# Fitting a nanobody to a helical face of Spx

This site on Spx, a transcriptional regulator from Bacillota, poses a problem of mixed chemistry. Leucines and a phenylalanine lie among lysines, glutamates and glutamines, so covering the nonpolar surface risks stripping water from polar groups that then need new partners.

Target sequence: MVVLYNYPGCASGRKAKKWLSDHQIQYKEKDISKVFLTKKEIQNLLAKTENGTEDIISNKSNVYKKEESRINDLSISQLIKLIQEQPTILKRPIIINRDKMVVGYDEDELTIIIPKEKRARSTEINYHII

Starting nanobody: QVQLQESGGGLVQTGGSLRLSCKASGRTSSIAAMAWSRQAPGKQREFVASIYWVLGTTYYSGSVKGRFTVSRDNAKETVYLQMNDLKPEDSAVYYCAAAVLDDDGTFASKFGYWGRGTQVTVSS

This is the structural model for those sequences.
């Protein structure tokens, strides 16, 4: 099941939802302004980063701009608690499919994380309709 | 599981100052944020200020920004609201609220714990 972490008013989030819908991909949307992120959910996000926490932490967020140097000094445990307190620090959208993560809207990356059956099905449909 | 007690309310003249306190007790180690709200007669409760635990980050409503300061004393598990340049429209019951992570580390509710409130009255 594909999971989309999003925040209302995010243009990239709207693009991601349209792409998923256009490709008939079932997904669960989590509005991070309304749903609580568990410690386990945040640990799973962090485990999927390639370049560390900067993969998911928005340097454009108000809390980051206010507290950049102090954020960089936090332990992982403190960073998880900060994300729980103020989830607007996260980059948006975040799309998860099993062990794979895409941050932001990126069609090429989304194609990579989508189940092969659904990508192949779209191609097969075009091929067989003729 | 967390109890909150406000104090420091009272009667003050326009332009005066007042300091509210909110002491937290019980399972205070799970507090992630505290906030002040207020409610005047015939009005809905409105946000005043908040302070978050990890970085001490503060937020203010536009109506109080520059006049009110929220702060925290970790040693006493107390949050303060310093109110300066008070105006008659600041008259209200002021409530303290806490946001608490539950035992599994989830954020149980945004601000699920509330005090009884303290009355602030600003006279002309």
């Amino acid at each position: 099941m594909v999971v989309l972490y999003n925040y209302p008013g995010c243009a990239s989030g709207r693009k991601a939802k349209k792409w998923l819908s256009d490709h008939q991909i079932q997904y669960k949307e989590k509005d991070i302004s309304k749903v609580f992120l568990t410690k386990k959910e945040i640990q799973n996000l962090l485990a999927k980063t390639e370049n560390g926490t900067e993969d998911i932490i928005s340097n454009k967020s108000n809390v980051y701009k206010k507290e950049e140097s102090r954020i960089n000094d936090l332990s992982i445990s403190q960073l998880i608690k900060l994300i729980q307190e103020q989830p607007t620090i996260l980059k948006r959208p975040i799309i998860i499919n099993r062990d794979k993560m895409v941050v932001g809207y990126d069609e090429d990356e989304l194609t990579i994380i989508i189940p092969k059956e659904k990508r192949a099905r779209s191609t097969e449909i075009n091929y067989h309709i003729i | 599981q967390v109890q909150l007690q406000e104090s420091g309310g009272g009667l003050v003249q326009t332009g005066g100052s007042l300091r509210l306190s909110c002491k937290a007790s019980g399972r205070t180690s799970s507090i992630a944020a505290m906030a002040w709200s207020r409610q005047a007669p015939g009005k809905q409760r409105e946000f005043v200020a908040s302070i978050y635990w990890v970085l001490g980050t503060t937020y203010y409503s536009g109506s109080v920004k520059g006049r009110f300061t929220v702060s925290r004393d970790n040693a006493k598990e107390t949050v303060y609201l310093q109110m300066n340049d008070l105006k008659p429209e600041d008259s209200a019951v002021y409530y303290c609220a806490a946001a608490v992570l539950d035992d599994d580390g989830t954020f149980a509710s945004k601000f699920g714990y509330w005090g009884r409130g303290t009355q602030v009255t600003v006279s002309s």

All structures and binding outcomes here are computational estimates, and none has been measured. Numbering runs sequentially along each chain, without an antibody scheme. Every replacement is in the nanobody, and each step is compared with the current lead, the best design so far.

## CDR3 and its surroundings

Step 1 puts isoleucine in place of Leu101 in CDR3, and predicted affinity is higher. Leucine rests against Spx Gln84, while isoleucine also reaches Spx Phe36, so its branching may fit this spot better. Elsewhere in the binder, Trp53 gains a backbone hydrogen bond to Spx Glu85, Tyr59 meets Spx Lys66, and Ala108 takes over from Phe107 against Spx Phe36. This becomes the current lead.

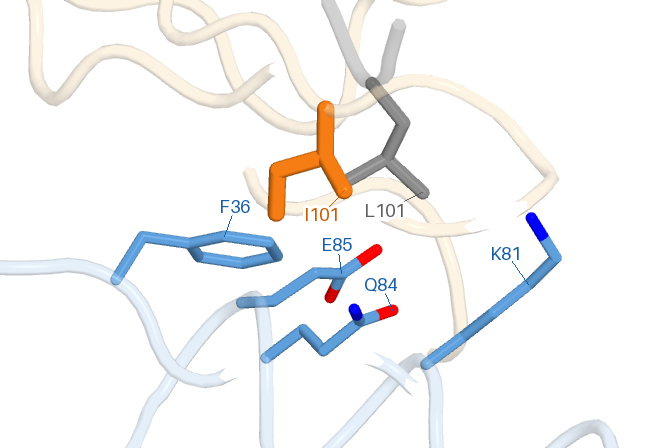
Isoleucine (orange) in place of Leu101 (gray), with Spx Phe36, Lys81, Gln84 and Glu85 in blue. Dashes in these pictures mark polar contacts in a single prediction; a bond that most other predictions lack is treated as absent in the text.

Step 2 combines arginine in place of Ser30, glycine in place of Phe107 and threonine in place of Gly112. Computed binding goes down, and the lead stands. Only position 107 touches Spx, lightly both before and after. The losses are elsewhere: Tyr59 loses its packing with Spx Gln86, Ala108 with Spx Phe36, and Lys110 its hydrogen bond to the Spx Ser33 backbone. That suggests an indirect effect on loop shape.

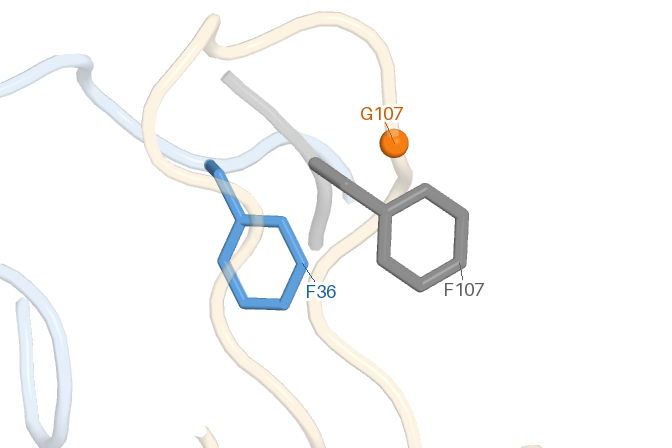
Glycine in place of Phe107 near Spx Phe36, with the old binder laid onto the new pose.

## CDR2 and the Spx helices

Step 3 tries leucine in place of Tyr52, glutamate in place of Leu55 and valine in place of Tyr59. Predicted affinity is far lower, so all are dropped. The variant cannot be placed reliably, leaving only the lead's contacts as clues. There, Leu55 lies against Spx Glu67, Arg70, Leu74 and Leu82, where a carboxylate would plausibly be costly to bury. Tyr52 covers Spx Glu85 and Gln86, and Tyr59 hydrogen-bonds to that glutamine, which a valine side chain cannot do. Any of these changes could contribute.

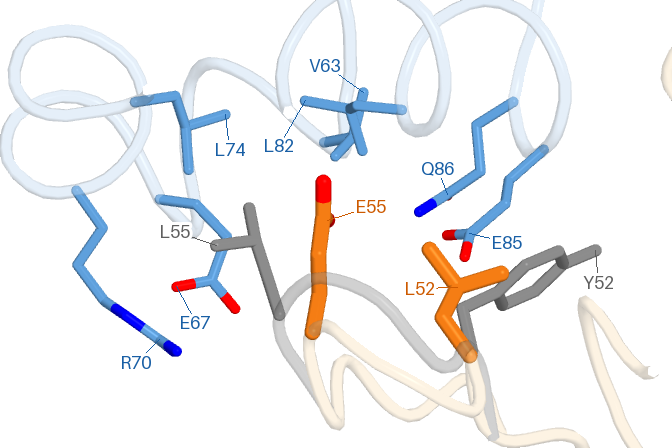
Glutamate in place of Leu55 and leucine in place of Tyr52, laid onto the earlier pose near Spx Glu67, Arg70, Leu82 and Glu85.

## CDR1 and CDR3

In step 4, arginine in place of Ser30 alone sends computed binding sharply down and is discarded. This CDR1 serine has no steady partner on Spx, and the variant's position is uncertain, so contacts do not explain the loss. The milder drop in step 2, which includes the same arginine, suggests that effects do not simply add.

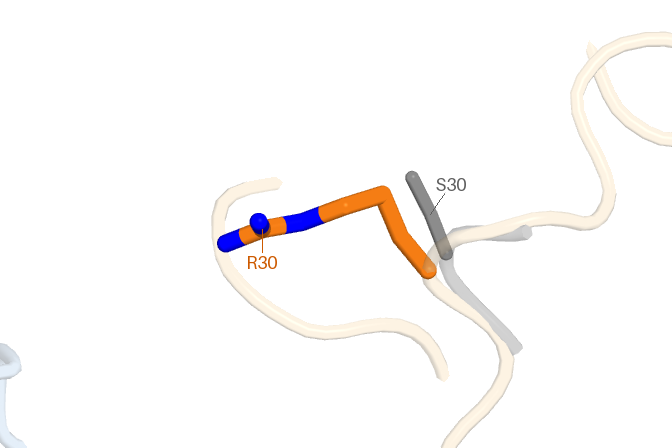
Arginine in place of Ser30, laid onto the earlier pose, with no Spx residue close enough to draw.

Step 5 brings arginine in place of Ile101, glutamate in place of Asp103 and isoleucine in place of Lys110. Predicted affinity is much lower, and the lead is unchanged. No dependable complex emerges. In the lead, Ile101 contacts Spx Phe36 and Gln84, Asp103 grazes Spx Lys39, and Lys110 hydrogen-bonds to the Spx Ser33 backbone. Arginine may fit poorly where a compact hydrocarbon sits, and isoleucine lacks lysine's donor group, but neither effect is isolated.

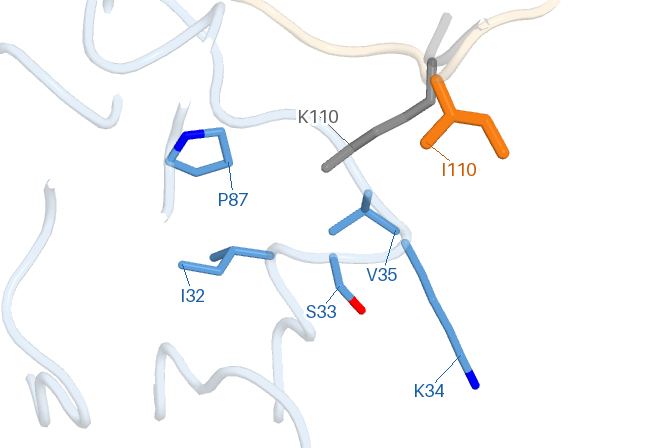
Isoleucine in place of Lys110, laid onto the earlier pose near Spx Ile32, Ser33, Lys34 and Val35.

## Around Spx Leu82 and Glu85

With phenylalanine in place of Tyr52, leucine in place of Val54 and glycine in place of Ser109, computed binding goes up in step 6. Phe52 keeps the contacts with Spx Glu85 and Gln86, so the hydroxyl seems dispensable. Val54 touches Spx Leu74, Lys81, Leu82 and Glu85, whereas the longer leucine settles against Spx Gln78 and Leu82 and retains the backbone hydrogen bond to Glu85. Gly109 newly brushes Spx Phe36.

Meanwhile, Ala32 and Trp53 lose interactions with Spx Glu85, and Ala108 loosens from Spx Phe36. A better fit at position 54 may outweigh this, though credit cannot be divided. All three replacements enter the current lead.

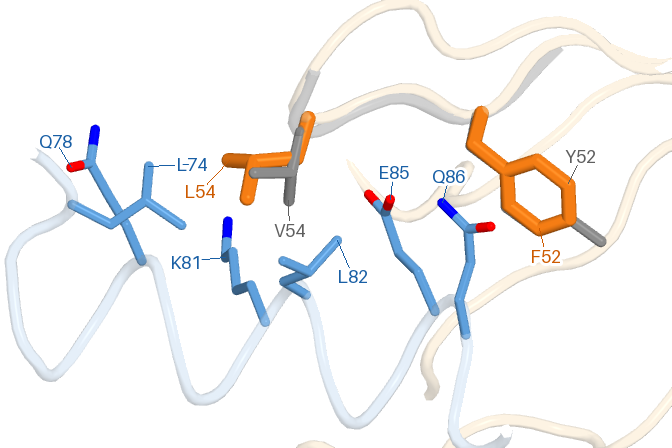
Leucine in place of Val54 and phenylalanine in place of Tyr52, with Spx Gln78, Leu82, Glu85 and Gln86.

## CDR1 and neighboring loops

Step 7 tests arginine in place of Ser30 on this new lead, and predicted affinity is far lower. Serine stays. It still has no stable target contact and the variant has no trustworthy placement, so the cause remains unclear.

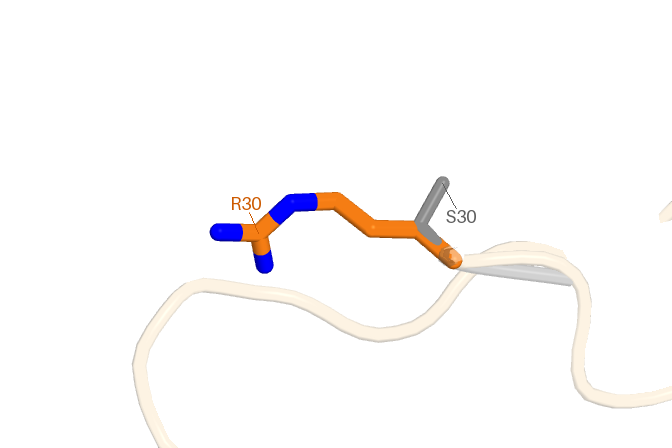
Arginine in place of Ser30, overlaid on the earlier pose, with no Spx residue within drawing range.

Step 8 joins arginine in place of Ser30 with glycine in place of Ala33 and tyrosine in place of Asp102. Computed binding falls steeply, and none is kept. None of the original residues steadily touches Spx, and the new arrangement is uncertain. Arg30 alone suffices for a large drop, so little can be said about its companions.

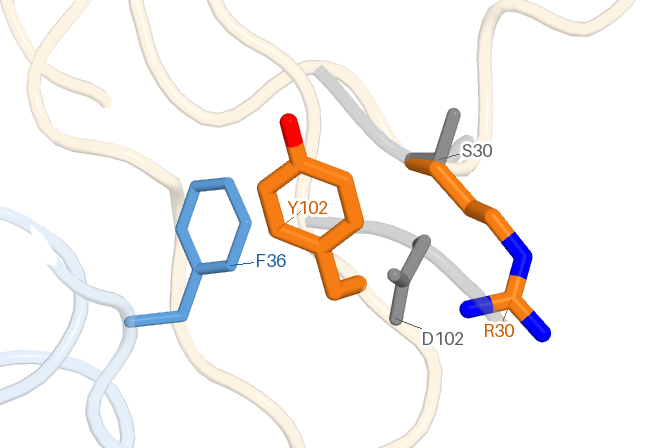
Tyrosine in place of Asp102 and arginine in place of Ser30, laid onto the earlier pose with Spx Phe36.

Step 9 uses arginine in place of Ala32, histidine in place of Phe52 and tryptophan in place of Ala108. Predicted affinity is much lower, and the lead holds. The two alanines skim Spx Glu85 and Phe36, respectively, so bulky replacements might crowd the interface. Histidine also makes the ring facing Spx Glu85 and Gln86 smaller and more polar. Without a reliable structure, both explanations are tentative.

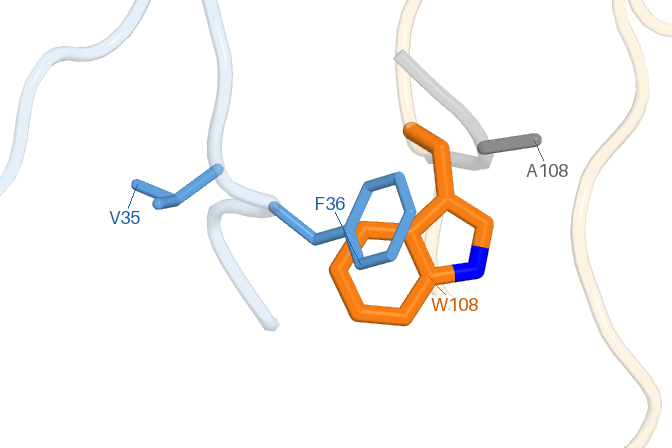
Tryptophan in place of Ala108, laid onto the earlier pose beside Spx Val35 and Phe36.

## CDR3 near Spx Phe36

Glycine in place of Phe107 is the only replacement in step 10, and computed binding goes far down. The phenylalanine just brushes Spx Phe36, and glycine just brushes Spx Lys39, yet the whole binder shifts. Phe52 trades Spx Gln86 for Phe36, Leu54 trades Spx Gln78 for Lys81, and the backbone hydrogen bond of Leu55 moves from Spx Arg70 to Glu85. Glycine's flexibility may let CDR3 rearrange and displace CDR2. The replacement is dropped.

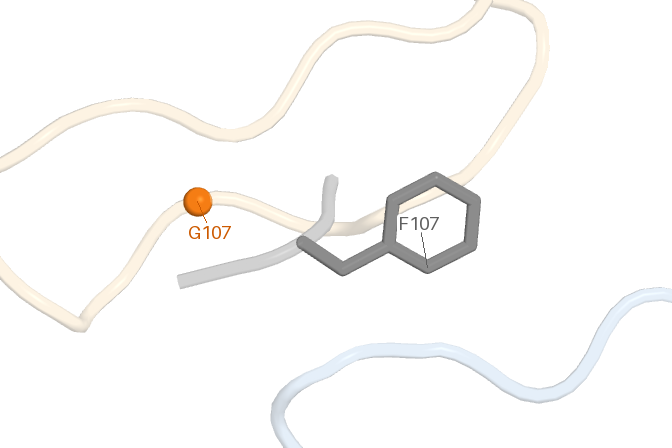
Glycine in place of Phe107, with the old binder laid onto the new pose and no Spx residue close enough to draw.

Step 11 introduces lysine in place of Leu54, arginine in place of Phe107 and tryptophan in place of Ala108. Predicted affinity is far lower, so the lead remains. The complex cannot be modelled with confidence. Lysine would bring charge to where leucine meets Spx Gln78 and Leu82, while the other two would put charge and bulk near Spx Phe36. Either region could account for the loss.

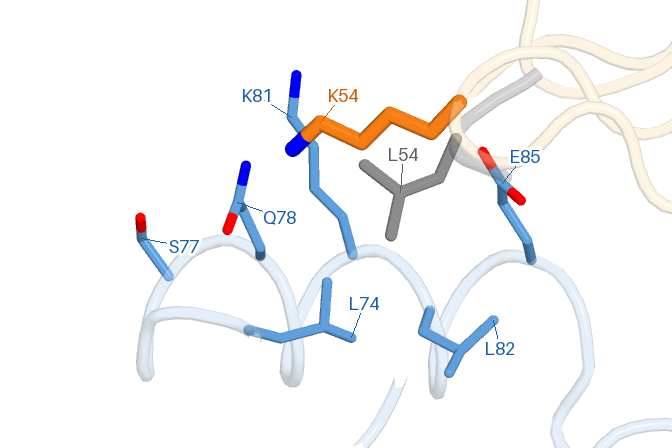
Lysine in place of Leu54, laid onto the earlier pose among Spx Leu74, Gln78, Lys81 and Leu82.

Step 12 puts aspartate in place of Thr106, alanine in place of Phe107 and glutamate in place of Phe111. Computed binding goes up, making this the current lead. Thr106 grazes Spx Phe36, whereas aspartate lightly meets Spx Thr38 and Lys40. Neither Ala107 nor Glu111 holds a steady contact. Added negative charge may complement the lysines on this side of Spx, although such faint contacts cannot establish that. Since the Phe107 ring is expendable here, step 10 more likely reflects glycine itself.

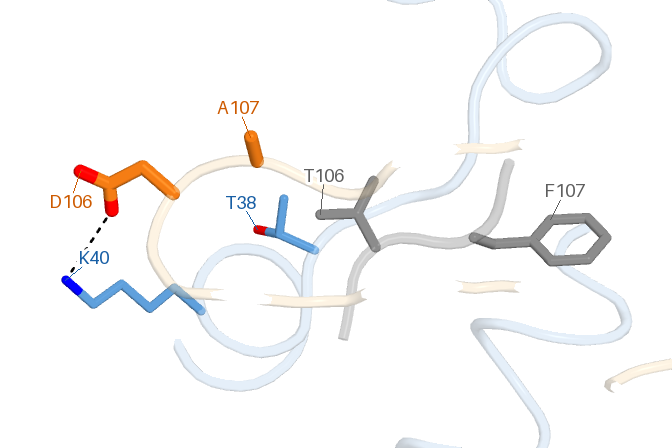
Aspartate in place of Thr106 and alanine in place of Phe107 near Spx Thr38 and Lys40, with the old binder laid onto the new pose.

## The tip of CDR2

Step 13 has glycine in place of Leu54, histidine in place of Leu55 and leucine in place of Ala108. Predicted affinity is much lower, and the variant is set aside. Its docking is uncertain, but in the lead both CDR2 leucines touch Spx Leu82, and they make backbone hydrogen bonds to Spx Glu85 and Arg70. Removing one side chain and making the other polar probably undermines this patch. Bulk at position 108 may add to the cost.

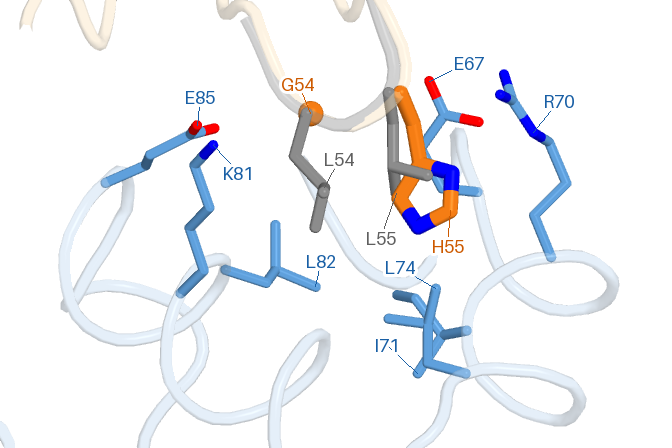
Histidine in place of Leu55 and glycine in place of Leu54, laid onto the earlier pose near Spx Arg70, Leu74, Leu82 and Glu85.

In step 14, tyrosine in place of Phe52, valine in place of Leu54 and threonine in place of Ala107 bring computed binding down, so the lead stays. Tyr52 keeps the same partners, Val54 regains Spx Leu74, Lys81 and Glu85 while losing Gln78, and Thr107 skims Spx Thr38. Leu55 also picks up Spx Leu74, and Ala108 closes on Spx Phe36. A wider spread of contacts thus need not raise predicted affinity. The result agrees with step 6 in favoring Phe52 with Leu54, though each comparison includes a third replacement.

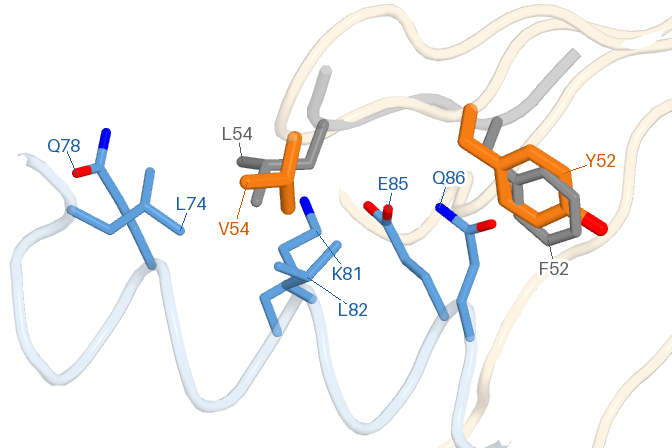
Valine in place of Leu54 and tyrosine in place of Phe52, with Spx Leu74, Gln78, Leu82, Glu85 and Gln86.

Step 15 tries tyrosine in place of Thr57, and predicted affinity is far lower. Threonine, which is retained, lies against Spx Lys66 and Glu67 and hydrogen-bonds to the glutamate. Tyrosine carries its hydroxyl much farther out, so it probably cannot reproduce that geometry, though no reliable model of the variant is available to check.

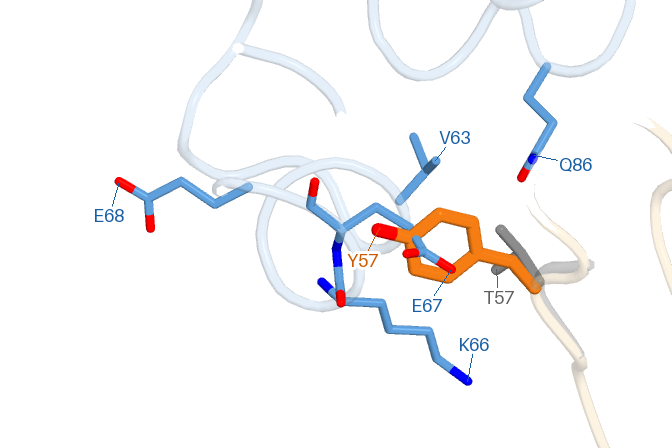
Tyrosine in place of Thr57, laid onto the earlier pose near Spx Val63, Lys66 and Glu67.

## The whole interface

The best design is the one from step 12, with far higher predicted affinity than the start and a confidently modelled interface. It carries Phe52, Leu54, Ile101, Asp106, Ala107, Gly109 and Glu111.

Final nanobody: QVQLQESGGGLVQTGGSLRLSCKASGRTSSIAAMAWSRQAPGKQREFVASIFWLLGTTYYSGSVKGRFTVSRDNAKETVYLQMNDLKPEDSAVYYCAAAVIDDDGDAAGKEGYWGRGTQVTVSS

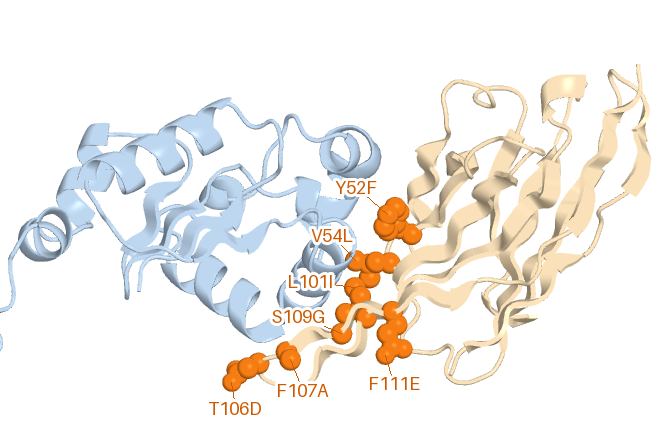
The final complex, with Spx pale blue, the nanobody pale orange and side chains that differ from the start as orange spheres.

The predictions favor a CDR2 that pairs nonpolar side chains with well-placed hydrogen bonds. Leucines at 54 and 55 cover Spx Leu82, and phenylalanine at 52 lies over Spx Glu85 and Gln86. Around them, the small Thr57 bonds to Spx Glu67, Thr58 makes a backbone hydrogen bond to Spx Lys66, and Tyr59 bonds to Spx Gln86.

In CDR3, they favor isoleucine at 101 against Spx Phe36 and Gln84, the only gain traced to a single replacement. Asp103 bonds to Spx Gln84 and the Lys39 backbone, Lys110 rests on Spx Phe36, and acidic residues at 106 and 111 are favored as a set with Ala107.

The clearest things to avoid are arginine at 30, tyrosine at 57 and glycine at 107, each of which sharply lowers predicted affinity alone. Charged or polar residues at 54 and 55 and bulky ones at 108 also look unfavorable, although that evidence comes only from combined replacements.